# Fitting a nanobody to an oxidase domain

The surface this nanobody covers is made of a helical stretch, several strands and nearby loops, with greasy side chains bordered by positive charges. It belongs to the target, a pyridoxamine 5'-phosphate oxidase N-terminal domain-containing protein from Actinomycetes. All structures and outcomes here are computed, not measured.

Target sequence: MTESARDALLALADEQYVLLTTARRSGDGVPTPVWVARDGDGLVVTTGAEAGKVKRIRHTPRVTLQACDRVGRPRDGAPMIVAHATVHDDEASRAALDAALSEKYGVQYAAIRAMGRLRGRRSPGSVVLRLVAEPEAPGR

Starting nanobody: DVQLQESGGGLVQAGGSLRLSCAASGSIFAFLIKGWWRQAPGKEREFVARIDMFEDIDLADSVKGRFTISIDSAENTLALQMNRLKPEDTAVYYCFAFDRREYWGQGTQVTVSS

Numbering is sequential along each chain, not by an antibody scheme. Each mutant is compared with the template, the best design so far. Replacements are always in the binder, whose binding loops are CDR1, CDR2 and CDR3.

## 1. F31M/D56Q

If the binder carried F31M in CDR1 and D56Q in CDR2, would predicted binding get stronger? Yes, it would, and this mutant becomes the template.

Position 31 has no steady contact either way. Binder D56 lay against target G48 and hydrogen-bonded to S123, whereas the neutral glutamine rests on S126. Binder L32 also gains target W35. Neither replacement can be credited alone.

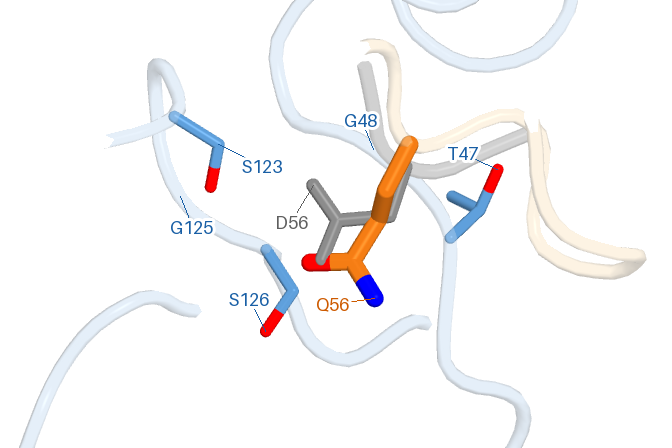
D56Q near target G48, S123 and S126, with the old side chain gray, the new one orange and target residues blue. Each close-up shows one of several predicted models, with close polar atoms joined by dashes; the text follows the consensus of the predictions, so the two can differ.

## 2. R50L/M53I/F98L

After R50L/M53I in CDR2 and F98L in CDR3, is the binder predicted to attach better? Yes, it is, and all three are kept.

Binder R50 sat against target R119, positive beside positive. Leucine keeps the contact and plausibly relieves the repulsion. Binder I53 retains target W35 but drops I112, position 98 lets go of target A111, and binder D52 gains a salt bridge to target R121. Their separate contributions are unknown.

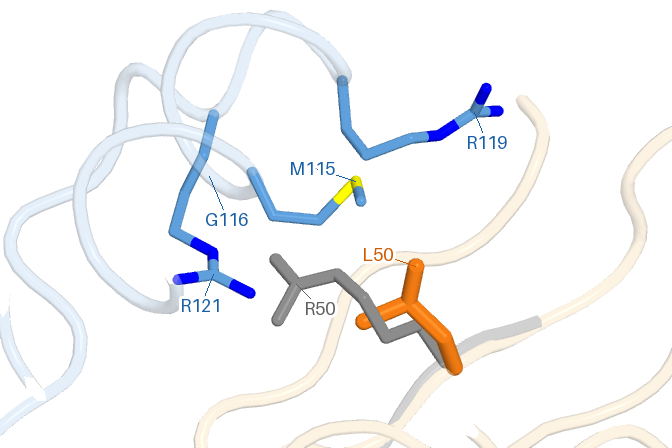
R50L near target M115, R119 and R121.

## 3. D58G

Should you expect D58G in CDR2 to leave binding intact or change it? Change it, for the better, by prediction, so glycine is carried forward.

Binder D58 gives up a salt bridge to target R121, and glycine only grazes R119 and S123. The pose shifts, however: binder D52 pairs with target R119, I33 meets target I112, and A30 hydrogen-bonds to target R70. Removing the side chain may allow a better overall fit.

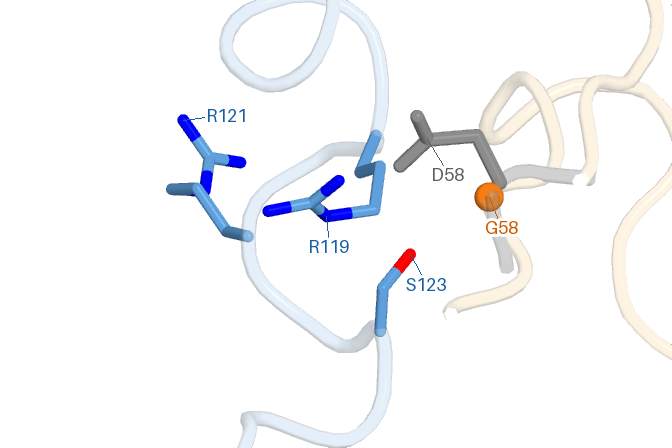
D58G near target R119, R121 and S123.

## 4. L59I

If L59I were made in CDR2, would you call the result a stronger or weaker binder? Weaker, in the model, so the template stays.

Leucine only brushes target R119 and S123, and isoleucine makes no steady contact, although binder L50 gains target M115. These small differences do not explain the decline.

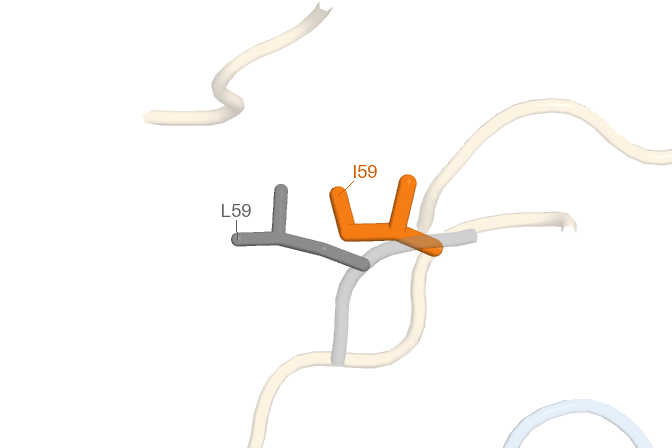
L59I, with no target residue close enough to be drawn.

## 5. Q56V

True or false: the CDR2 mutant Q56V and the template bind about equally? False; the mutant is predicted to bind better and takes over as template.

Both side chains rest on target R119 and S126, so no new partner accounts for the gain. Compact valine may fill the space with less flexibility to lose and no polar group to bury.

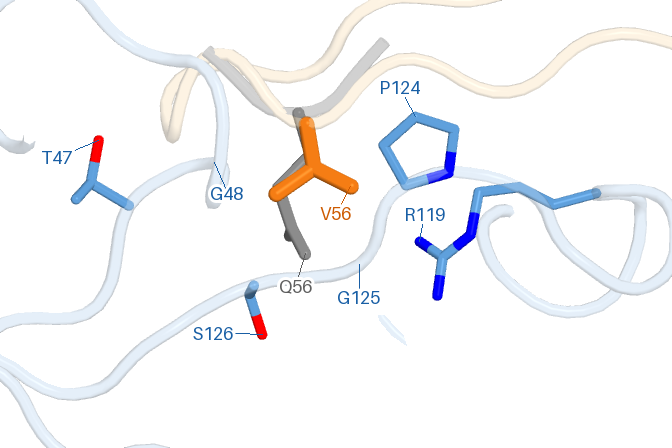
Q56V near target G48, R119 and S126.

## 6. I53D/L59T/D99W

Would I53D/L59T in CDR2 with D99W in CDR3 strengthen binding? No, predicted binding weakens sharply, and the mutant is dropped.

It has no reliable pose. In the template, binder I53 lightly touches target W35 and I112, L59 shares a backbone hydrogen bond with target G120, and D99 pairs with target R70. Putting a charge beside greasy residues and removing a salt bridge are both plausible costs.

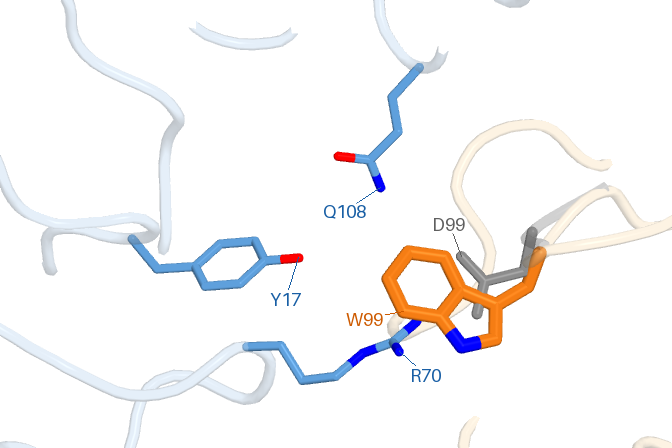
D99W near target Y17, R70 and Q108, with the mutant laid onto the template's pose.

## 7. I33R/F54I

Does the binder attach better after I33R in CDR1 and F54I in CDR2? No, it is predicted to attach less well, and neither is kept.

Binder I33 lay on target I112 and M115; arginine loses I112 and brings positive charge near R119. At 54, isoleucine preserves the backbone hydrogen bonds to target T47 and G48 and the contacts with W35, T46 and I112, but misses L101 and Y109, which the ring reached. Either replacement could be responsible.

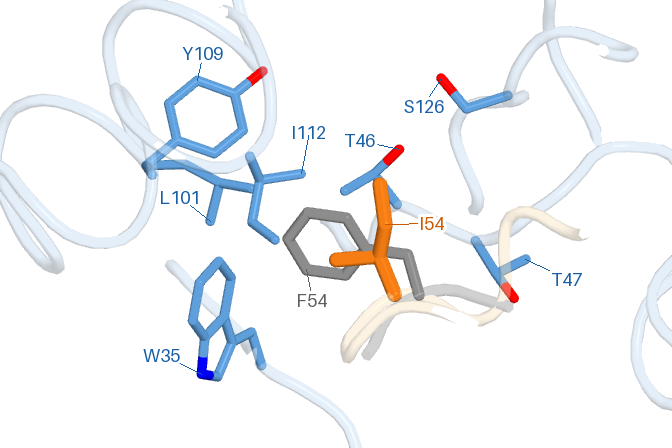
F54I among target W35, T46, L101, Y109 and I112.

## 8. S27Y/L32M/I33G

Should S27Y/L32M/I33G, all in CDR1, leave binding intact? No, the model has it changing greatly for the worse, and the template stands.

Binder L32 nestled against target W35, Q108 and I112, but methionine merely skims R70. Glycine at 33 abandons target I112 and M115, and tyrosine at 27 finds no steady partner. The salt bridge from binder D99 also goes. New contacts through binder I28 and M31 apparently cannot replace the lost hydrophobic grip.

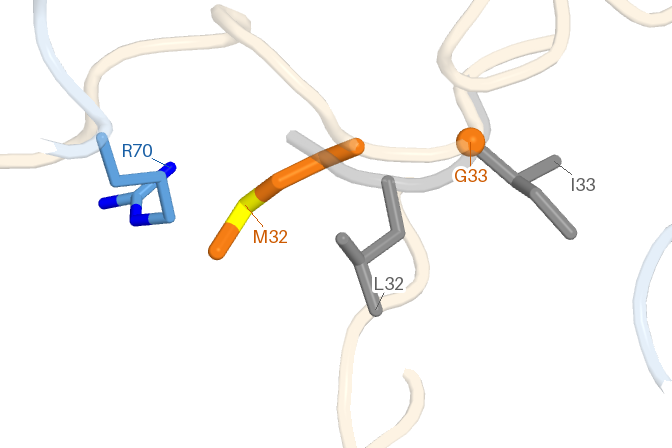
L32M/I33G near target R70, with the template laid onto the mutant's pose.

## 9. M31E/L32N/G58E

With M31E/L32N in CDR1 and G58E in CDR2, is the binder stronger or weaker? Much weaker, by prediction, so none is retained.

No trustworthy pose emerges. Binder M31 and G58 lay at the edges of target R70 and R119, respectively, yet offering acids to those arginines does not save the mutant. Polar asparagine probably suits the greasy site of binder L32 poorly, though it is not tested alone.

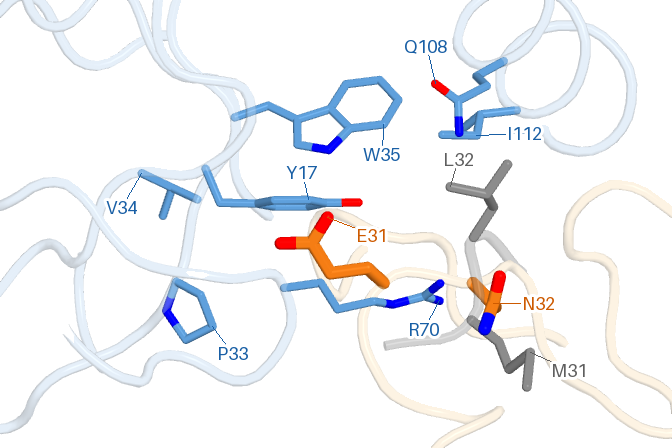
M31E/L32N near target W35, R70, Q108 and I112, with the mutant laid onto the template's pose.

## 10. L98I

True or false: L98I in CDR3 leaves binding about equal? False; predicted binding is far worse, and leucine stays.

Leucine just grazes target A111 and M115. Isoleucine settles on M115, while binder framework residue W37 loses target L118. Branching nearer the backbone might disturb the neighboring fit, but the contacts hardly explain so large a drop.

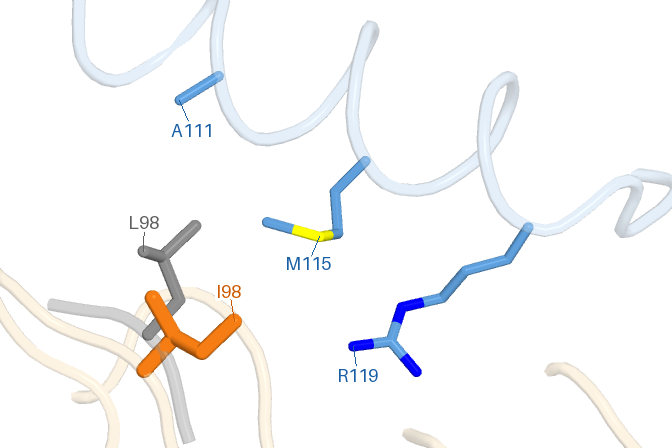
L98I near target A111, M115 and R119.

## 11. A30L/L32I/D52V

If the binder carried A30L/L32I in CDR1 and D52V in CDR2, would binding get stronger? No, it is expected to weaken greatly, and the template is unchanged.

The model cannot place this mutant with confidence. In the template, binder A30 hydrogen-bonds through its backbone to target R70, L32 touches target W35, Q108 and I112, and D52 lies against target I112. All three new side chains are hydrophobic, which suggests that greasiness cannot substitute for shape.

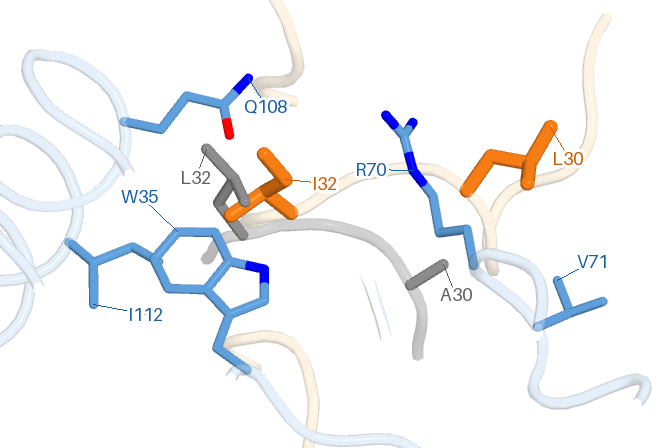
A30L/L32I near target W35, R70, Q108 and I112.

## 12. I53V/G58K

After I53V/G58K in CDR2, does the binder attach better? No, modelled attachment is far poorer, and both are discarded.

Binder V53 rests on target W35, which isoleucine only brushed. Lysine presses against target R119, where glycine left room. The pose shifts, and binder I33 and W37 lose target I112 and L118. Crowding at 58 would fit the results with aspartate and glutamate too, and lysine adds a like charge.

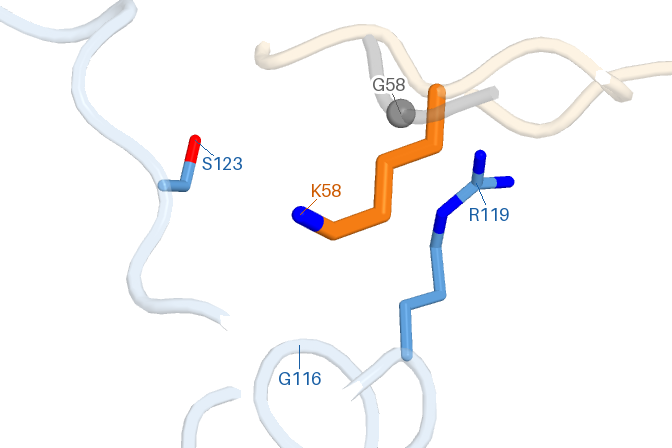
G58K near target G116, R119 and S123.

## 13. F29S/V56F

Should you expect F29S in CDR1 with V56F in CDR2 to change binding? Yes, much for the worse in the prediction, so the template remains.

There is no dependable pose to inspect. Serine removes the binder ring that covered target P33 and V71, while phenylalanine may be too large for valine's place against target R119 and S126. Either could account for the loss.

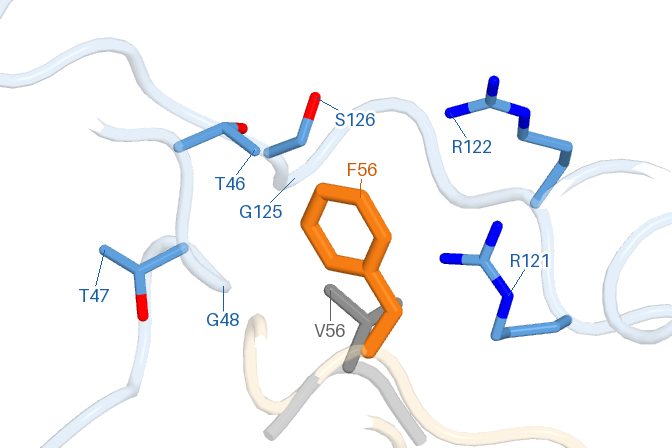
V56F near target T47, G48, G125 and S126.

## 14. I33V/I57Q

Would I33V in CDR1 and I57Q in CDR2 make a stronger or weaker binder? Stronger, as computed, and the pair enters the template.

Binder V33 keeps target I112 and M115 with a smaller hydrophobic side chain. Q57 skims target R119, S123 and P124, just as isoleucine did. Glutamine may suit that lightly contacting position, but the contacts do not reveal the source of the gain.

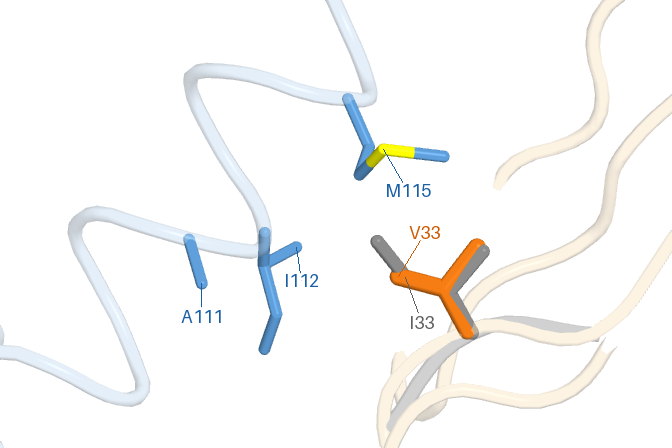
I33V near target A111, I112 and M115.

## 15. D52N/L98A

True or false: with D52N in CDR2 and L98A in CDR3, binding matches the template's? False; the mutant is predicted to bind far worse and is set aside.

Asparagine still touches target I112 but lacks the charge for aspartate's salt bridge to R119. Alanine loses leucine's light contact with target A111 and M115, and binder W37 and F47 both leave target L118. Lost charge pairing and looser packing may each contribute.

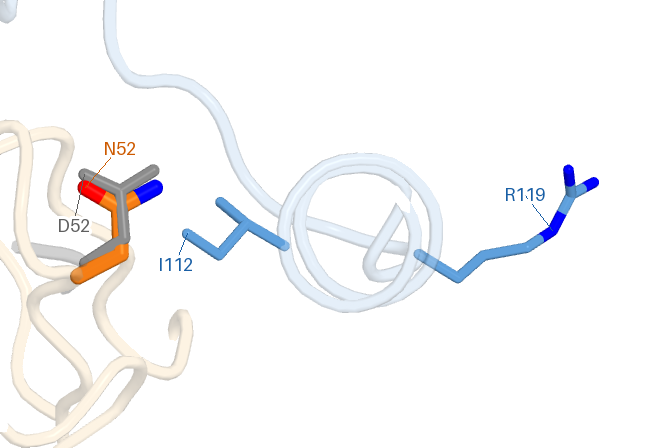
D52N near target I112 and R119.

## 16. E55Y/V56Y

Would E55Y/V56Y in CDR2 strengthen binding? No, predicted binding falls steeply, and neither tyrosine is adopted.

Binder Y55 lies against target K53 and hydrogen-bonds to the backbone of P33, but forfeits glutamate's salt bridge to K53. Y56 only grazes target G48, R119 and S123, while binder L32 and V33 lose target I112. As with V56F, a ring at 56 may be too bulky.

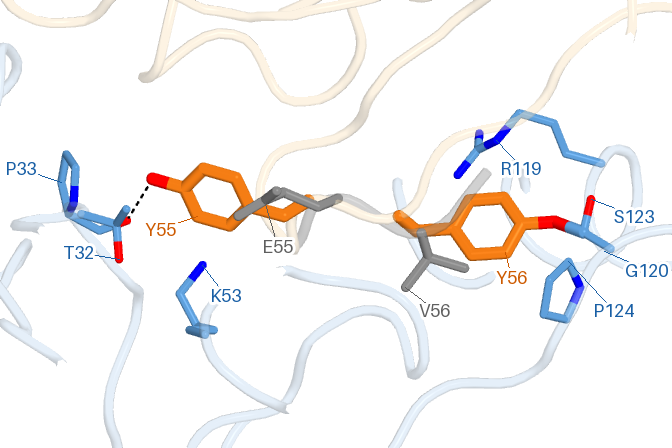
E55Y/V56Y near target P33, K53, R119 and S123.

## The resulting design

The best design is mutant 14, which carries F31M/I33V/R50L/M53I/D56V/I57Q/D58G/F98L relative to the start. It is predicted to bind far better than the starting nanobody, with a confidently modelled interface.

Final nanobody: DVQLQESGGGLVQAGGSLRLSCAASGSIFAMLVKGWWRQAPGKEREFVALIDIFEVQGLADSVKGRFTISIDSAENTLALQMNRLKPEDTAVYYCFALDRREYWGQGTQVTVSS

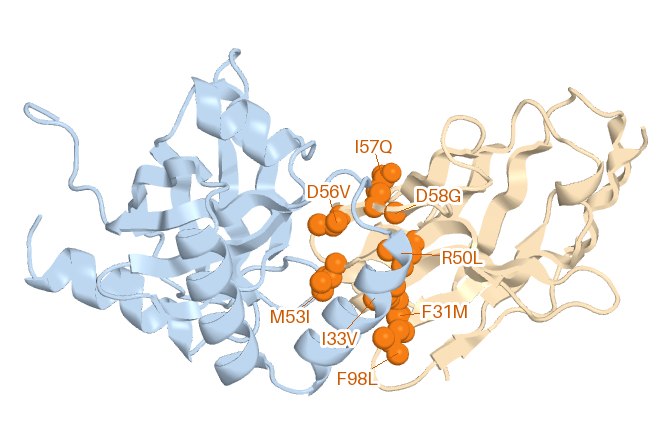
The final complex, with the target pale blue, the binder pale orange and side chains that differ from the start as orange spheres.

## What this target wants

The predictions favor a hydrophobic center. Binder F54 reaches target W35, T46, L101, Y109 and I112 with its ring while its backbone bonds to T47 and G48. Leucine at binder 32 and valine at 33 cover target I112, and F29 covers target P33. Binder W37, F47, L50 and F96 lie along target M115 and L118.

Around that center, the models favor acids facing the target's positive charges: binder D52 with R119, E55 with K53, and D99 with R70. These preferences rest on modelled contacts and combined replacements. Single replacements give firmer support to valine over glutamine at binder 56, glycine over aspartate at 58, and leucine over isoleucine at 59 and 98.

The predictions argue against positive charge near target R119, rings at binder 56, long side chains at 58, and replacements that strip hydrophobic contact from 29, 32, 33 or 54.